# Reshaping a minibinder for an EF-Tu-like domain

The target comes from a Virgisporangium protein containing a translation elongation factor EF-Tu-like domain: MRGDHAAIVVGVGLFKRRSQELFSIPEPAAPQSAGFRLVVSDVFVIAQRGTVVTGTVEAGVLAMGARVTIERAGRPPLTAEVAAIEMVRRTVRSAAAGDSIGLLFKGLARGEVTAGDVVRT

The starting design is a 66-residue minibinder: MVEAAREELAQALEILELGRRGSRNGYNYGITLFDLVRELYERSPDPEIRRLVREASAEYERLLAQ

The site spans several target strands and their loops. It offers a polar patch (S41, D42, T54, T56, S100), a hydrophobic patch (F44, I46, V52) and a charged flank (R49, E86, R89). The binder's first helix sets Q11 and I15 against the hydrophobic patch, while its second runs from N25 on the polar patch to D35 beside target R89.

All structures and outcomes here are computed rather than measured, and reflect how a structure prediction model judges the interface.

Trial 1. T32Y ranks about the same as the start and is not kept. Threonine hydrogen-bonds to the backbone of target M87 and R89, whereas tyrosine bonds to target E86 and T91. The pose shifts and binder Y60 loses its bond to target R89, so gains and losses may cancel.

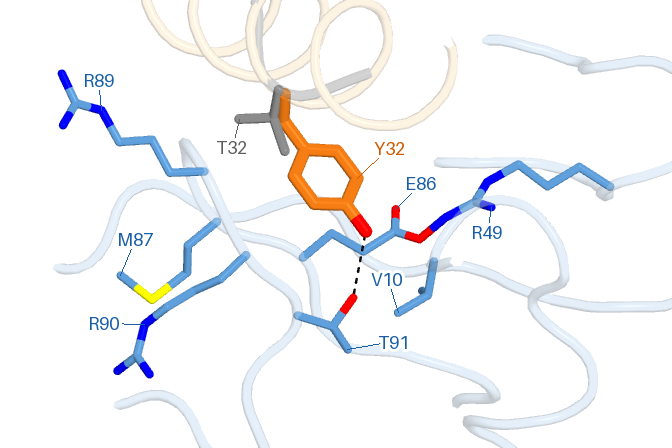
T32Y near target E86, R89 and T91, with the old binder laid onto the new pose (old side chain gray, new orange, target residues blue). In every panel, a dashed line is a polar contact in that particular model; only those that persist from model to model count as bonds in the text.

Trial 2. L36K is predicted to improve binding. On the second helix, leucine only grazes target R49 and E86. Lysine forms a salt bridge with E86 and a hydrogen bond to target T91, suggesting that a long polar side chain suits this flank. The swap is kept.

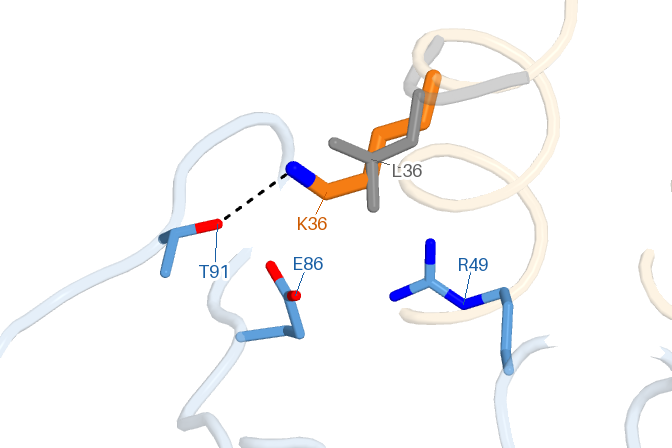
L36K with target R49, E86 and T91.

Trial 3. Q11H, S23Y, N25G and D35I together rank far worse than the best design so far. The variant cannot be placed reliably, and no single swap can be blamed. Glycine does, however, remove the side chain that bonds to target S41, T56 and S100, and isoleucine cannot form a salt bridge with target R89.

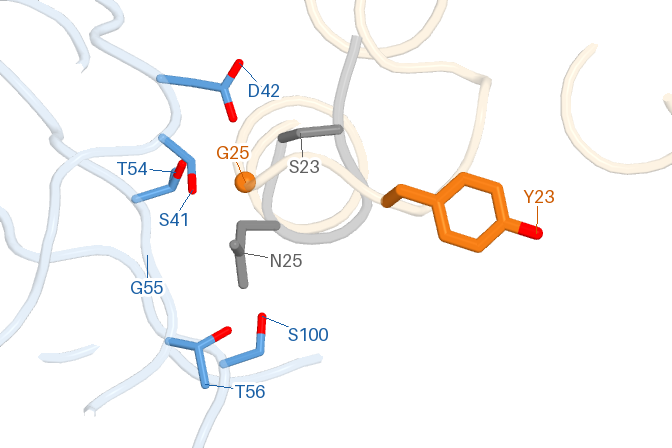
N25G and S23Y on the earlier pose, near target S41, D42, T56 and S100.

Trial 4. With Q11M, I15Q, L33F and D35E, predicted affinity decreases sharply. No dependable pose emerges. Replacing binder I15 with a polar residue may spoil its packing against target F44 and I46, though the swaps cannot be separated.

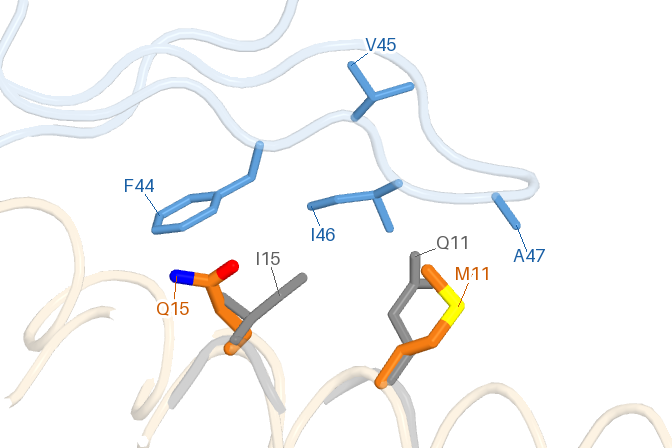
Q11M and I15Q on the earlier pose, near target F44 through A47.

Trial 5. T32Q comes out behind in the prediction. Glutamine keeps the bond to the target's M87 backbone and trades the R89 backbone for that of R90. The cost may lie nearby, where binder N25, Y29 and I31 lose contacts with target G55, E86 and R89, respectively.

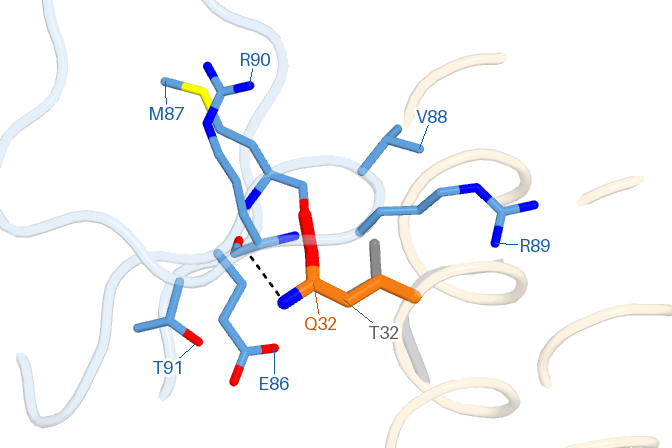
T32Q beside target E86 through T91.

Trial 6. A4E, R24I, N25D and T32Q come out ahead in the prediction, and all are carried forward. Binder E4 has no lasting target contact, and I24 just brushes target S100. Binder D25 preserves asparagine's polar network but moves a backbone bond from target G55 to T56. Binder Q32 now bonds to target E86 and T91 and the R89 and R90 backbone. The credit cannot be divided, but a swap that loses alone can evidently belong to a winning set.

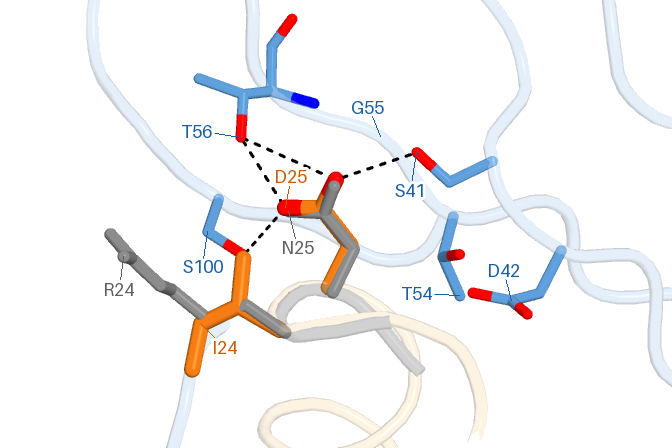
N25D and R24I near target S41, G55, T56 and S100.

Trial 7. G26N is predicted to boost binding and joins the best design so far. Glycine offers only a backbone bond to target D42. Asparagine bonds to target D42 and T54 and rests against F44, apparently filling unused space. Binder Q11 also regains bonds to the target backbone, although binder S23, I15 and Y29 give up some contacts.

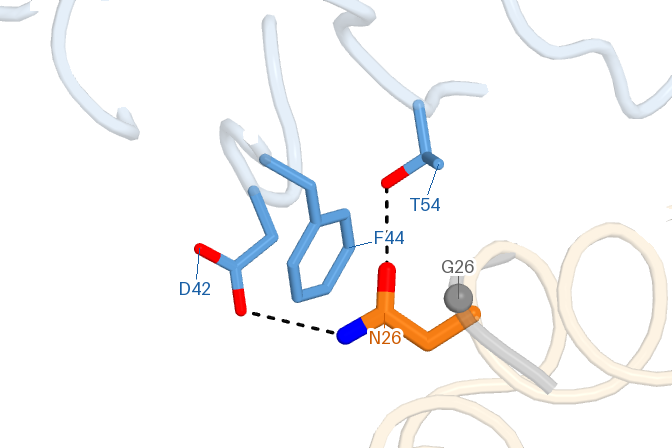
G26N with target D42, F44 and T54.

Trial 8. I15Y ranks far worse. Isoleucine on the first helix sits against target F44, while the tyrosine variant has no trustworthy pose. The larger ring may simply not fit.

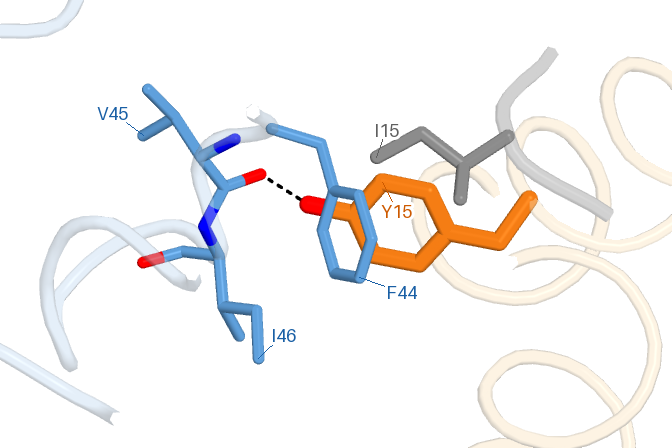
I15Y with target F44, V45 and I46.

Trial 9. Q32L is predicted to impair binding severely. Leucine lies against target E86, M87 and V88 but cannot make glutamine's hydrogen bonds, and binder I31 loses its hold on target V88 and R89. Packing alone seems insufficient here.

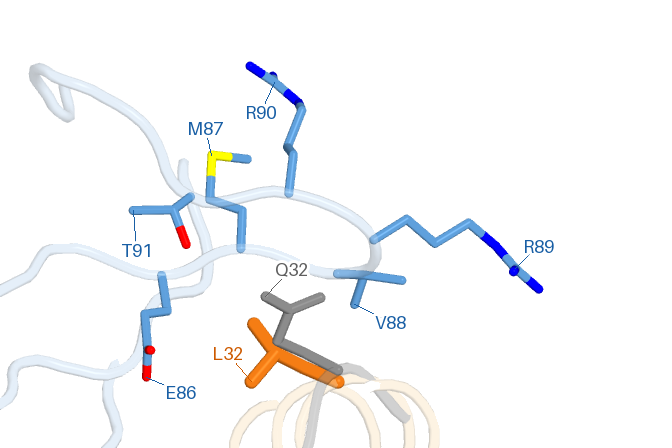
Q32L beside target E86 through T91.

Trial 10. With D35E, predicted affinity increases, and the swap stays. Both acids form a salt bridge with target R89, but the longer glutamate also packs against it. That may outweigh the lost bond between binder Y60 and the same arginine.

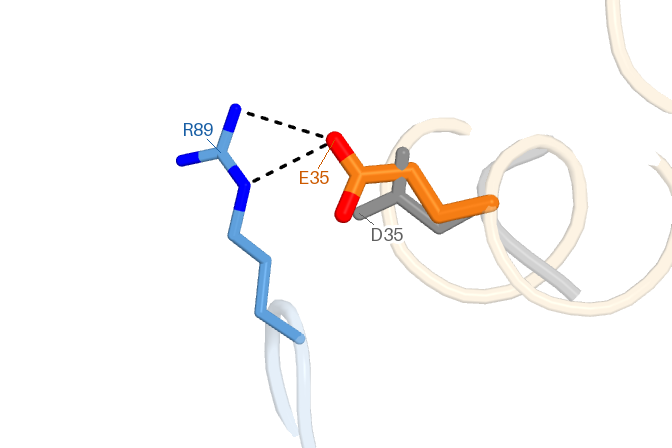
D35E with target R89.

Trial 11. Q32M falls far behind in the prediction. Like leucine, methionine contacts target E86, M87 and V88 and forfeits glutamine's hydrogen bonds. Since this flexible chain also fares badly, missing polarity is a likelier cause than shape.

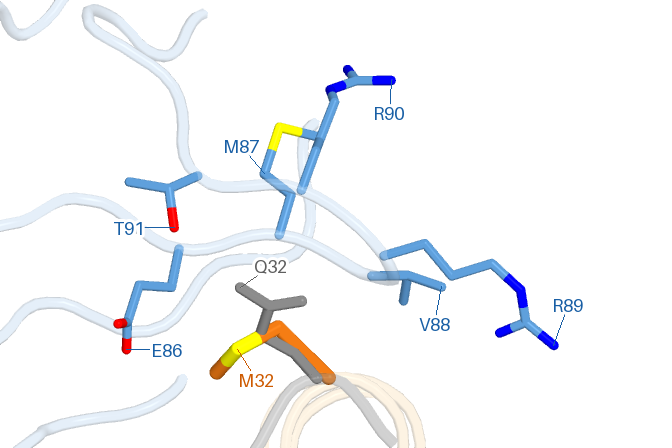
Q32M beside target E86 through T91.

Trial 12. Q11M is predicted to diminish binding greatly. Glutamine bonds to the backbone of target V45 and A47 and leans on I46, whereas methionine hardly reaches V45. The amide probably fastens the first helix to this stretch of backbone.

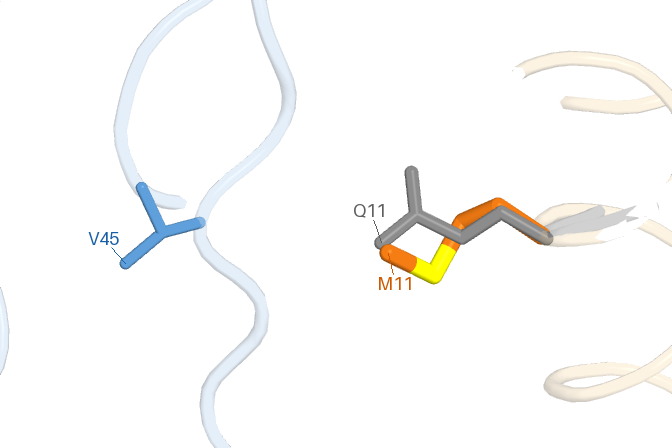
Q11M with target V45, the old binder laid onto the new pose.

Trial 13. E35L leaves predicted affinity about unchanged, so glutamate remains. Leucine loses the salt bridge but still lies against target R89, and binder K36 gains packing on target E86. Contact with the arginine may matter more than opposite charge.

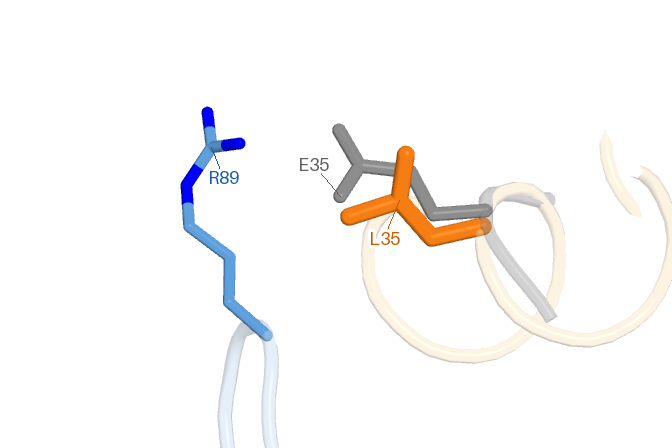
E35L with target R89.

Trial 14. E8K, Q11S, I15L and Y60L rank far worse, with no reliable pose. The original first-helix residues touch target F44 through Q48, while binder Y60 is peripheral. Serine may be too short for the backbone bonds of binder Q11, but this trial does not isolate it.

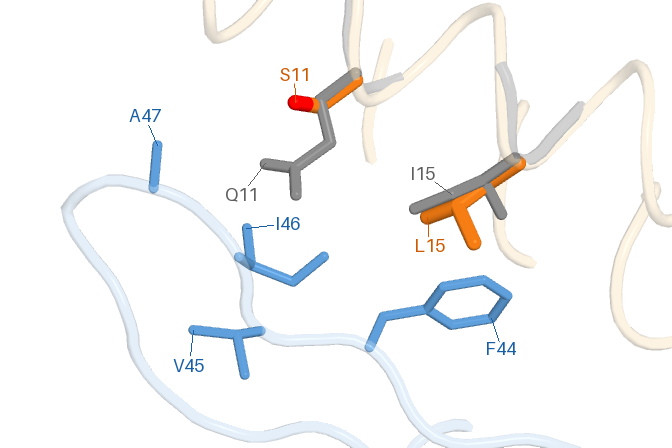
Q11S and I15L on the earlier pose, near target F44 through A47.

Trial 15. Predicted affinity decreases steeply with E8K, Q32N, K36R and Y60R. The pose is too uncertain to read. Asparagine shortens the side chain reaching target E86 and T91, and added positive charge could repel target R49 and R89. Either might contribute.

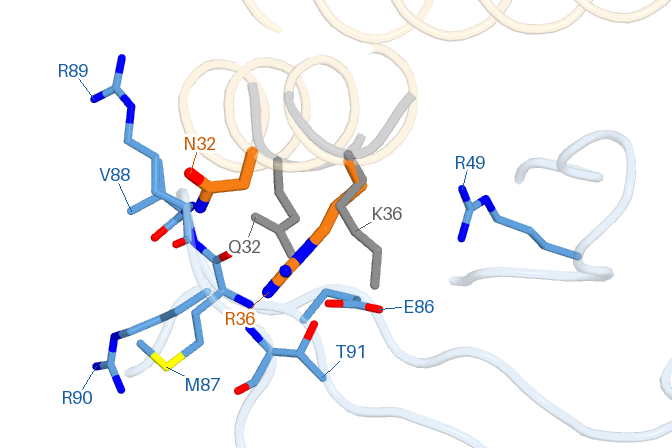
Q32N and K36R on the earlier pose, near target R49, E86, R89 and T91.

Trial 16. N26D comes out far behind in the prediction and yields no convincing pose. Asparagine can donate a hydrogen bond to target D42. Aspartate has nearly the same shape, but lacks that donor and probably repels the neighboring acid.

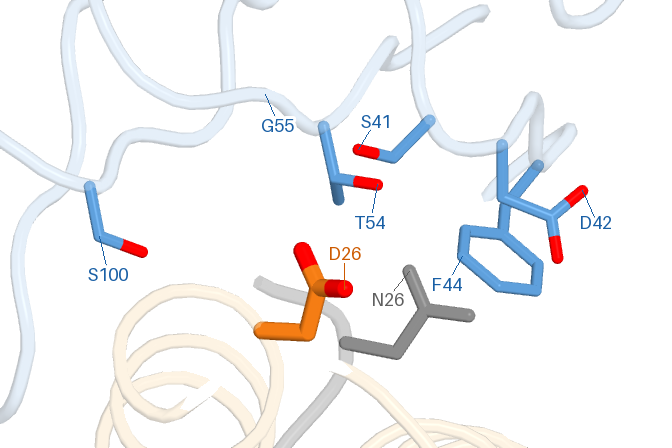
N26D on the earlier pose, near target D42, F44 and T54.

Trial 17. D25H is predicted to impair binding heavily. Aspartate nestles against target S41, T54 and G55 while bonding to S41, T56 and S100. The histidine variant cannot be placed with confidence, perhaps because its ring crowds this niche.

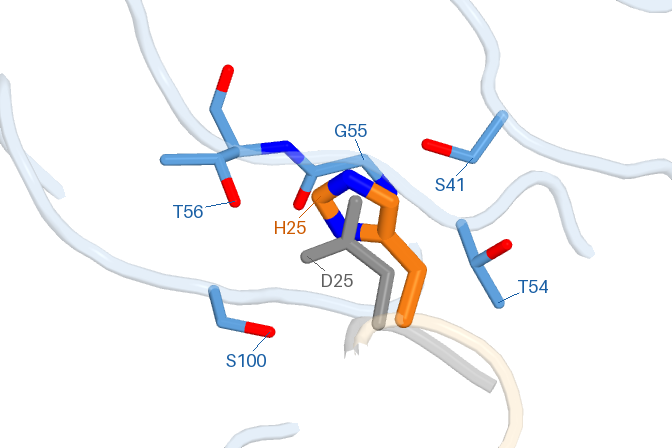
D25H on the earlier pose, near target S41, T56 and S100.

Trial 18. K36E ranks about level with the best design so far, so lysine stays. The salt bridge switches from target E86 to target R49, and the bond to target T91 survives. Either charge meets both an attractive and a repulsive neighbor, which may explain the tie.

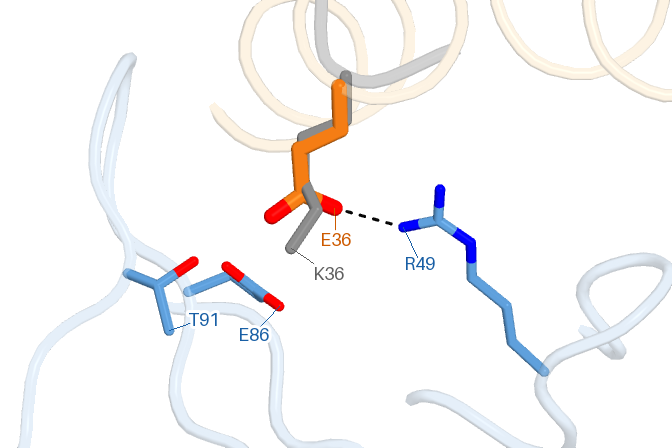
K36E with target R49, E86 and T91.

The best design overall carries A4E, R24I, N25D, G26N, T32Q, D35E and L36K. It ranks far better than the start and has a confidently predicted interface.

Its sequence is: MVEEAREELAQALEILELGRRGSIDNYNYGIQLFEKVRELYERSPDPEIRRLVREASAEYERLLAQ

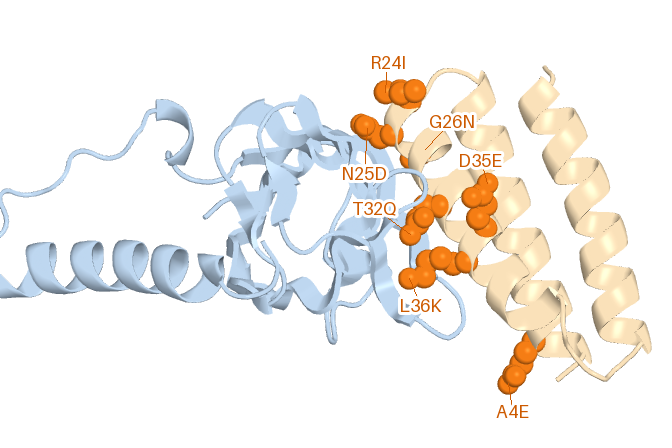
The final complex, with the target pale blue, the binder pale orange and the changed side chains as orange spheres.

For this target, the predictions favor well-placed hydrogen bonds at binder positions 11, 25, 26 and 32. Glutamine at 11 reaches the backbone of target V45 and A47. A compact aspartate or asparagine at 25 fits among target S41, T56 and S100, and asparagine at 26 pairs with target D42 and T54. Position 32 calls for a hydrogen-bonding side chain facing target E86 through T91, though glutamine's value there appears to depend on the rest of the binder.

Around these bonds, binder I15, L18, Y29 and L33 cover the hydrophobic patch. The charged flank is more forgiving: glutamate or leucine serves at binder position 35, against target R89, and lysine or glutamate at 36, within reach of target T91. The predictions argue against hydrophobic replacements at binder positions 11 and 32, bulky rings at 15 and 25, and a negative charge at 26.